A nanobody against a Basidiomycota ACB domain-containing protein

The nanobody covered a surface formed by both ends of its target, an ACB domain-containing protein from Basidiomycota: one face of the C-terminal helix, and the N-terminal loop beside it. Nothing was measured in the laboratory; all structures were predicted, and each effect was judged from a computed interface score.

Target: MRYTSAQFDKAVATVGQLPKDGPVKPSQPDQLVFYGLYKQATVGDVNTSRPGMMDFVGKAKWDAWKNNEGLSSDDAKSKYVEAFLDILAKNDNEEGAKYKAEIEFA

Starting nanobody: QLQLVESGGGLVQAGGSLRLSCTASGSSLKMGWFRQGPGKEREFVASITVSSGSTYYVDSVKGRFTISRDNAKNTLYLQMNSLKSEDTAVYYCAALRTISGIPQGHWGKGTRVTVSS

In silico complex, binder last:
């Protein structure tokens, strides 16, 4: 399903502001998926060298970005929103329902 | 083009009740109410999924507000009971309409609710 730039912007803001102790808790793999799609949507195809062997986190982030190579900005935005809404759908609570409504109506 | 027309706003004393209405010119997947208080960003209040009737509420209004819809009239309602001063806001009707898998939010112009003590 496709989503708008406004819906993407709302999803990004929501993910970045999630309470640490709240009921919506993206996993580390989920967070890398969000990062990679965010970079693809806002920058495009990976345009930096893969970080050096001692930069463990940097390599994981670069790989998550590279994984989306070739996606258009609009497709990457739509996949970002879908990924977050899927997490919310699995977590049947009122906080998640609020986030879903705010993103859908954005 | 989907048109949304809100009505029912006004001045009411704390503890009182108001019923907001929103008439839609066409069908939608989901409808909801948002509000924007003085100096605040627009925030979610309640939503209803048209096909299932499933409803969701923000915690601050749960138990006091009831969202409902009359399918025959294409009209959305918000029954607001036990009103508090913090409920003072412009209330916006919103509808989510999907065309070829692309959801788009549509908004009314809003109706003002002022809760006095």
């Amino acid at each position: 399903m496709r989503y708008t730039s406004a819906q993407f912007d709302k999803a990004v803001a929501t993910v970045g502001q999630l309470p640490k102790d709240g009921p919506v808790k993206p996993s580390q793999p989920d967070q890398l998926v969000f990062y990679g799609l965010y970079k693809q949507a806002t920058v495009g195809d990976v345009n930096t060298s893969r970080p050096g062997m001692m930069d463990f986190v940097g390599k994981a982030k670069w790989d998550a970005w590279k994984n989306n190579e070739g996606l258009s900005s609009d497709d990457a935005k739509s996949k970002y929103v879908e990924a977050f809404l899927d997490i919310l759908a699995k977590n049947d609570n009122e906080e998640g329902a609020k986030y879903k409504a705010e993103i859908e109506f954005a | 083009q989907l048109q949304l027309v809100e009505s029912g706003g006004g001045l009411v004393q704390a503890g009182g009740s108001l019923r907001l209405s929103c008439t839609a010119s066409g069908s939608s997947l989901k409808m909801g109410w948002f509000r924007q208080g003085p100096g605040k960003e627009r925030e979610f209040v309640a939503s209803i999924t048209v096909s299932s009737g499933s409803t969701y509420y923000v915690d601050s209004v749960k138990g006091r507000f009831t969202i409902s819809r009359d399918n025959a009239k294409n009209t959305l309602y918000l029954q607001m009971n036990s009103l508090k001063s913090e409920d003072t806001a412009v209330y916006y009707c919103a509808a989510l309409r999907t065309i070829s898998g692309i959801p788009q939010g549509h908004w009314g112009k809003g109706t003002r609710v002022t809760v006095s003590s």

Numbering is sequential along each chain rather than by an antibody scheme. At the outset, binder Lys30, Phe34, Ala94, Leu96 and Trp107 gathered around target Phe105. Binder Lys30 and Lys62 formed salt bridges with target Glu104 and Glu94, respectively. Each mutant was compared with the parent sequence, meaning the best design up to that point.

1. I102T replaced a binder isoleucine that only grazed target Arg2. The edit was predicted to be neutral and was not kept. Threonine brushed target Arg2, Tyr3 and Thr4, apparently too lightly to matter.

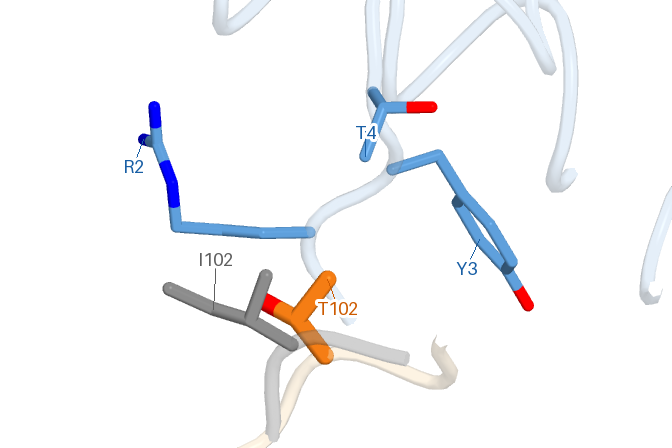
I102T beside target Arg2, Tyr3 and Thr4, with the old side chain gray, the new one orange and target residues blue. Each close-up shows one of several predicted models, with close polar atoms joined by dashes; the text goes by what most predictions agree on, which may be fewer bonds.

2. P103S removed a binder proline that rested on target Met1 and Tyr3. The modelled interface improved, and this became the parent sequence. Serine kept both contacts and added backbone hydrogen bonds to the target's Arg2 main chain and to Gln7. Proline lacks an amide hydrogen and restricts the backbone, so its removal probably let the two loops pair.

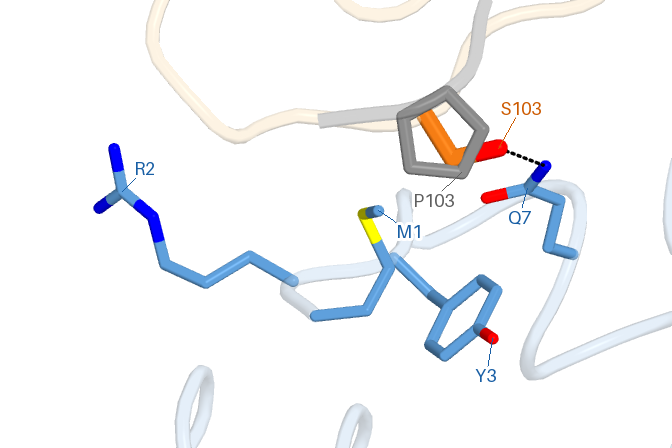
P103S with target Met1, Arg2, Tyr3 and Gln7.

3. G105L put leucine in place of a binder glycine that skimmed target Glu104, Phe105 and Ala106. The predicted loss was large. The nanobody could no longer be placed with confidence, which suggested too little room for leucine against the target's C terminus.

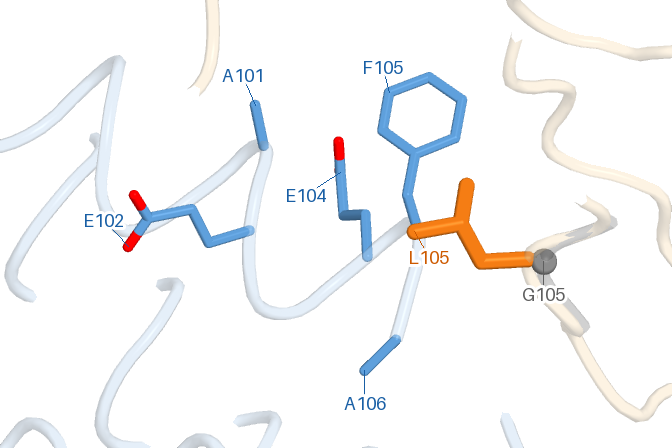
G105L overlaid on the parent pose, near target Glu104, Phe105 and Ala106.

4. Y56V and I102T changed a binder tyrosine lying against target Ala97 and an isoleucine at the edge of target Arg2 and Thr4. The calculation favored the pair, and both were carried forward. Val56 scarcely reached target Ala97, while Thr102 settled against target Arg2. I102T alone had been neutral, but in a different background, so neither edit could be given sole credit.

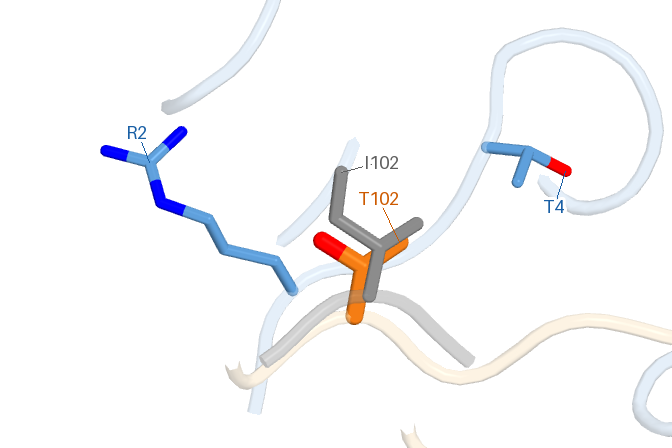
I102T with target Arg2 and Thr4.

5. M31I and G101W altered binder Met31, in faint contact with target Phe105, and Gly101, whose backbone hydrogen-bonded to that of target Arg2. The mutant was far inferior by the score. No reliable pose emerged; tryptophan may have disturbed the backbone pairing, although M31I could also have contributed.

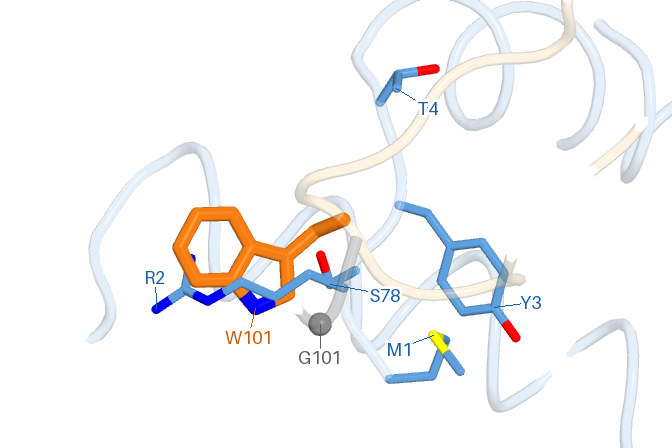
G101W overlaid on the parent pose, near target Met1, Arg2, Tyr3 and Thr4.

6. V56Y, L96T, I99S and T102I came together. Binder Leu96 had leaned on target Glu104 and Phe105, and Thr102 on target Arg2; Val56 had grazed target Ala97, and Ile99 had no consistent partner. The modelled interface deteriorated. Tyr56 regained its packing and Thr96 kept leucine's partners, but Ile102 loosened from target Arg2 and binder Lys30 came off target Phe105. Poorer nonpolar cover for that ring was one possible cause, as was undoing the two edits of mutant 4.

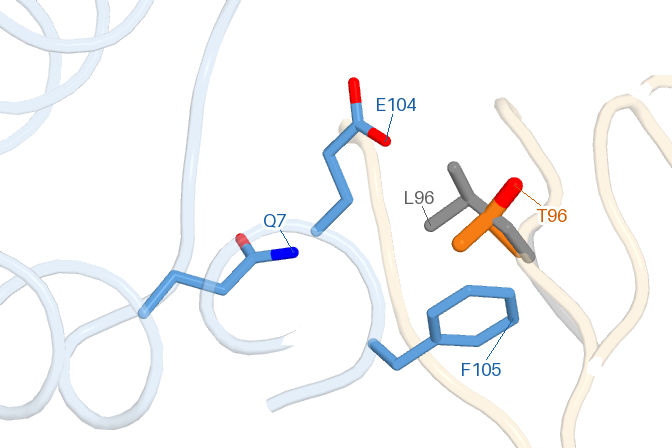
L96T with target Gln7, Glu104 and Phe105.

7. L96N, T102W, S103V and G105I changed binder Leu96 and Gly105, next to target Phe105, along with Thr102 and Ser103, which held the target's N-terminal loop. The combination was predicted to be strongly deleterious and gave no dependable pose. Crowding by Ile105 would have echoed the leucine result, though any of the four edits might have played a part.

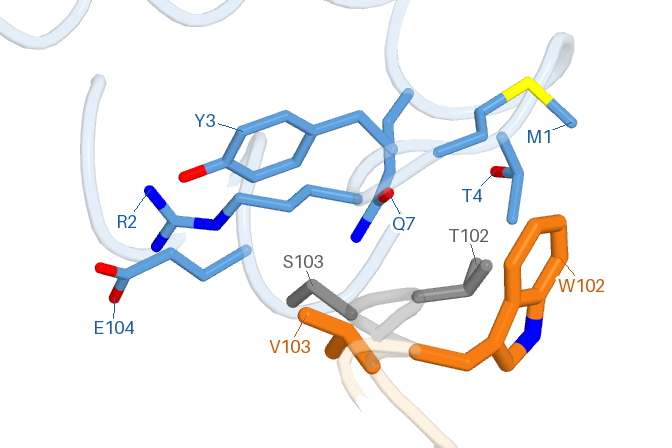
S103V and T102W with target Met1, Arg2, Tyr3 and Gln7.

8. G105S added a small side chain to the binder glycine bordering target Glu104, Phe105 and Ala106. The score was essentially unchanged, and the parent sequence stayed. Serine met target Phe105 and hydrogen-bonded to the backbone of that residue and Ala106. It evidently fitted, but the extra bonds perhaps only repaid the cost of displacing water.

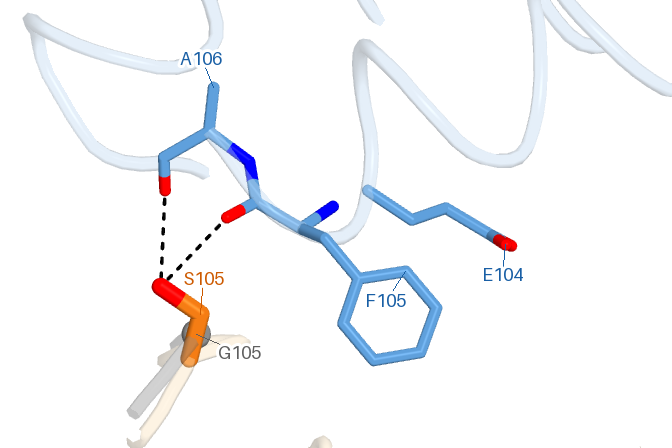
G105S with target Glu104, Phe105 and Ala106.

9. L96D, T102I, S103N and Q104E replaced the binder leucine on target Glu104 and Phe105, two residues holding the target's N-terminal loop, and a glutamine just reaching target Thr4 and Gln7. The calculation strongly disfavored this mutant and could not place it confidently. Asp96 would have set a negative charge beside the target's glutamate and aromatic ring, a plausible penalty that was not tested alone.

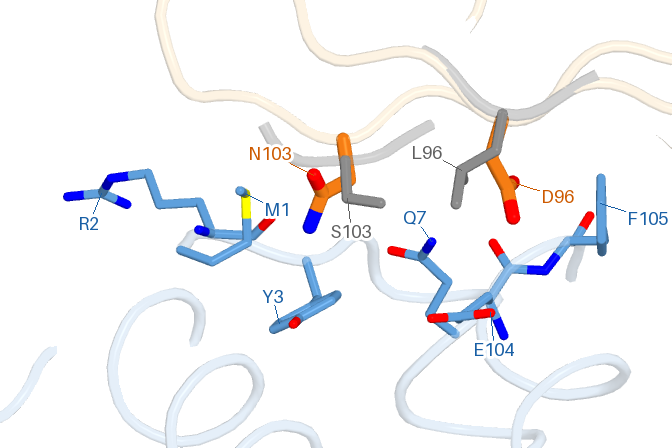
S103N and L96D overlaid on the parent pose, near target Arg2, Gln7, Glu104 and Phe105.

10. T102I, S103P, Q104Y and G105S rewrote a binder stretch running from firm contacts with target Met1, Arg2 and Tyr3 to light ones around target Phe105. The result was a predicted loss. Tyr104 lay against target Thr4 and Ser105 made its hydrogen bonds, but binder positions 101 and 103 both lost their backbone bonds to target Arg2. As in mutant 2, proline seemed to hinder that pairing.

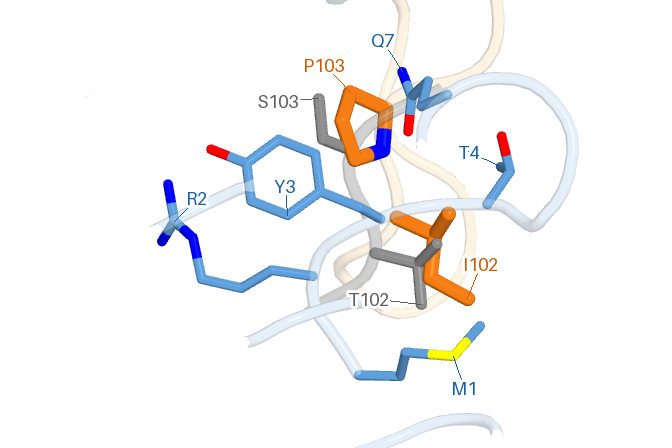
S103P and T102I with target Met1, Arg2, Tyr3 and Gln7.

11. T102A and G105W exchanged the binder threonine on target Arg2 and the glycine near the target's C terminus. The modelled interface deteriorated sharply, leaving no trustworthy pose. Bulk at binder position 105 was again the likeliest cause, though trimming Thr102 may have added to it.

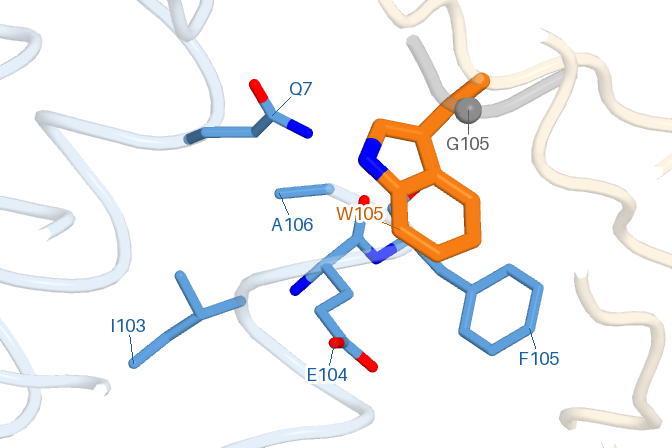
G105W overlaid on the parent pose, near target Gln7, Glu104, Phe105 and Ala106.

12. A94L, A95W, S103T and G105W involved binder Ala94, seated against target Phe105, Ala95 and Gly105, which grazed it, and Ser103, bonded to target Arg2 and Gln7. A large predicted loss followed. The nanobody adopted a different pose, with Thr103 disengaged and Trp105 against target Lys10, Glu102 and Ala106. The added bulk probably could not fit the original arrangement.

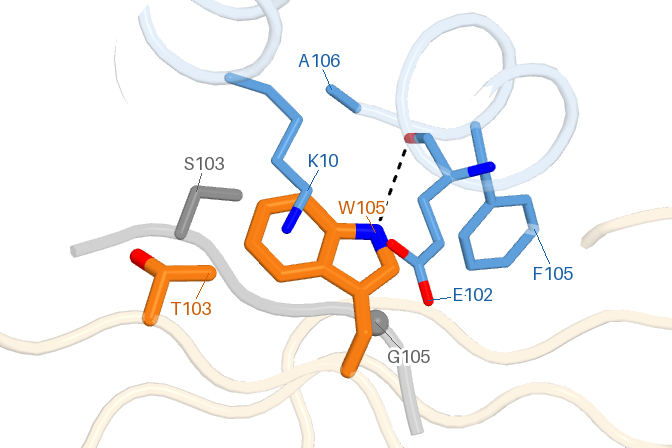
G105W and S103T with target Lys10, Glu102, Phe105 and Ala106, the parent binder overlaid on the mutant's pose.

13. T49V, S103Y, Q104I and G105S were combined. Of these binder residues only Ser103 had been well engaged, with target Met1, Arg2, Tyr3 and Gln7; Gln104 and Gly105 had made glancing contacts, and Thr49 no steady ones. The mutant was superior by the score and became the parent sequence. Tyr103 preserved serine's packing and backbone bonds, Ser105 bonded to the target's C-terminal backbone, and binder Val56 and Thr102 closed onto target Ala97 and Tyr3, respectively. The overall fit may have tightened, but no single edit could be credited.

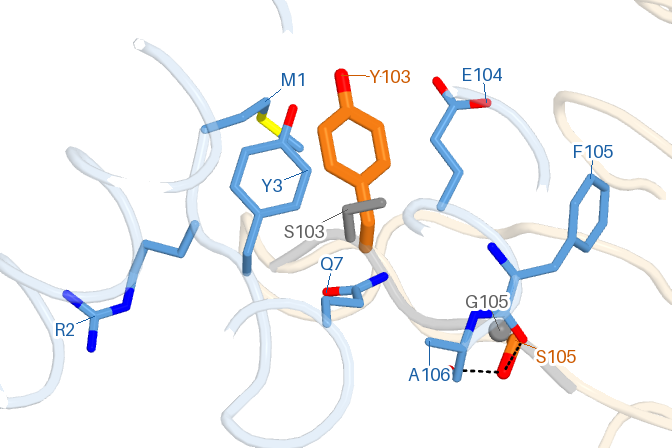
S103Y and G105S with target Met1, Arg2, Tyr3, Phe105 and Ala106.

14. G32F placed an aromatic ring on a binder glycine that lay just within reach of target Phe105. This edit was predicted to be highly deleterious. No confident placement was found, probably because the new ring filled the space that the target's phenylalanine needed.

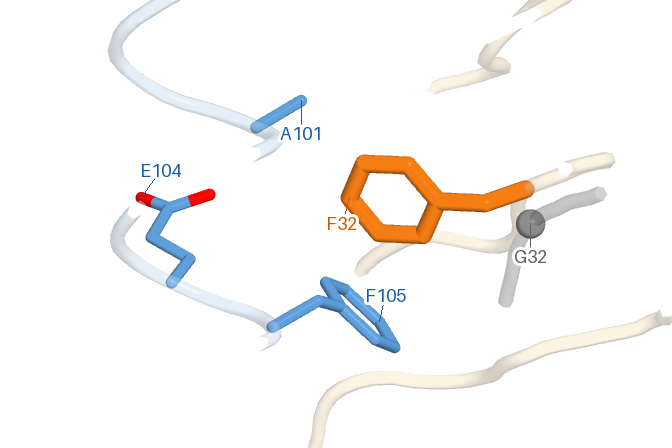
G32F with target Ala101, Glu104 and Phe105.

15. G32S, V56P, T98P and G101L changed binder residues that respectively grazed target Phe105, rested on target Ala97 and Met1, and paired with the backbone of target Arg2. The set was heavily disfavored by the calculation, and its pose was uncertain. Adding two prolines while removing two glycines may have distorted the binder's backbone.

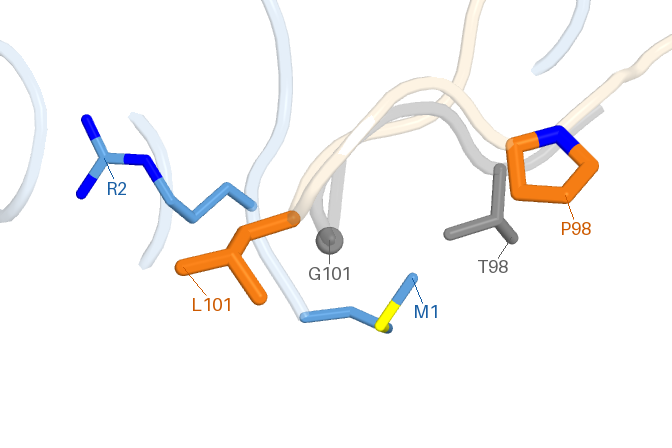
G101L and T98P overlaid on the parent pose, near target Met1 and Arg2.

16. S105G removed the binder hydroxyl that bonded to the backbone of target Phe105 and Ala106. The edit was predicted to be neutral, so serine stayed. Those bonds vanished, as did the packing of binder Val56 on target Ala97. Together with mutant 8, this suggested that smallness mattered more here than hydrogen bonding.

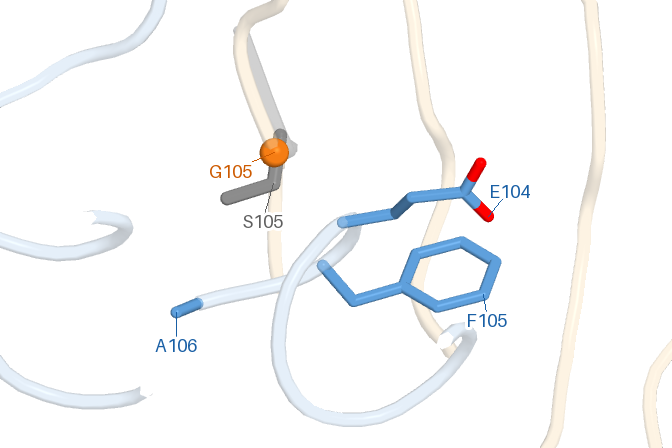
S105G with target Glu104, Phe105 and Ala106.

The best design was mutant 13, far superior to the start by the score and with a confidently predicted interface. Relative to the start, it carried T49V, Y56V, I102T, P103Y, Q104I and G105S.

Final nanobody: QLQLVESGGGLVQAGGSLRLSCTASGSSLKMGWFRQGPGKEREFVASIVVSSGSTVYVDSVKGRFTISRDNAKNTLYLQMNSLKSEDTAVYYCAALRTISGTYISHWGKGTRVTVSS

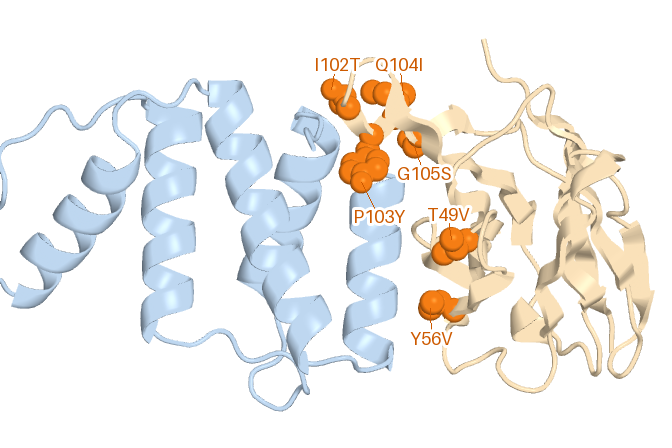
The final complex, with the target pale blue, the binder pale orange and side chains that differ from the start as orange spheres.

The predictions favored a binder that left a largely nonpolar hollow for target Phe105, lined by binder Phe34, Ala94, Leu96 and Trp107 and kept open by Gly32. Along the helix, binder Phe44 and Val56 supplied packing and Lys30 and Lys62 supplied salt bridges, although of these four only position 56 was varied. At the target's N terminus, the calculation favored backbone pairing with Arg2 through binder Gly101 and a serine or tyrosine at position 103, with Thr98 and Thr102 packed alongside. Binder position 105 was best kept small, as glycine or serine. The clearest things to avoid were proline at binder position 103 and bulk at 32 or 105; polar residues at 96 and large ones at 101 were also disfavored, but were seen only in combination with other edits.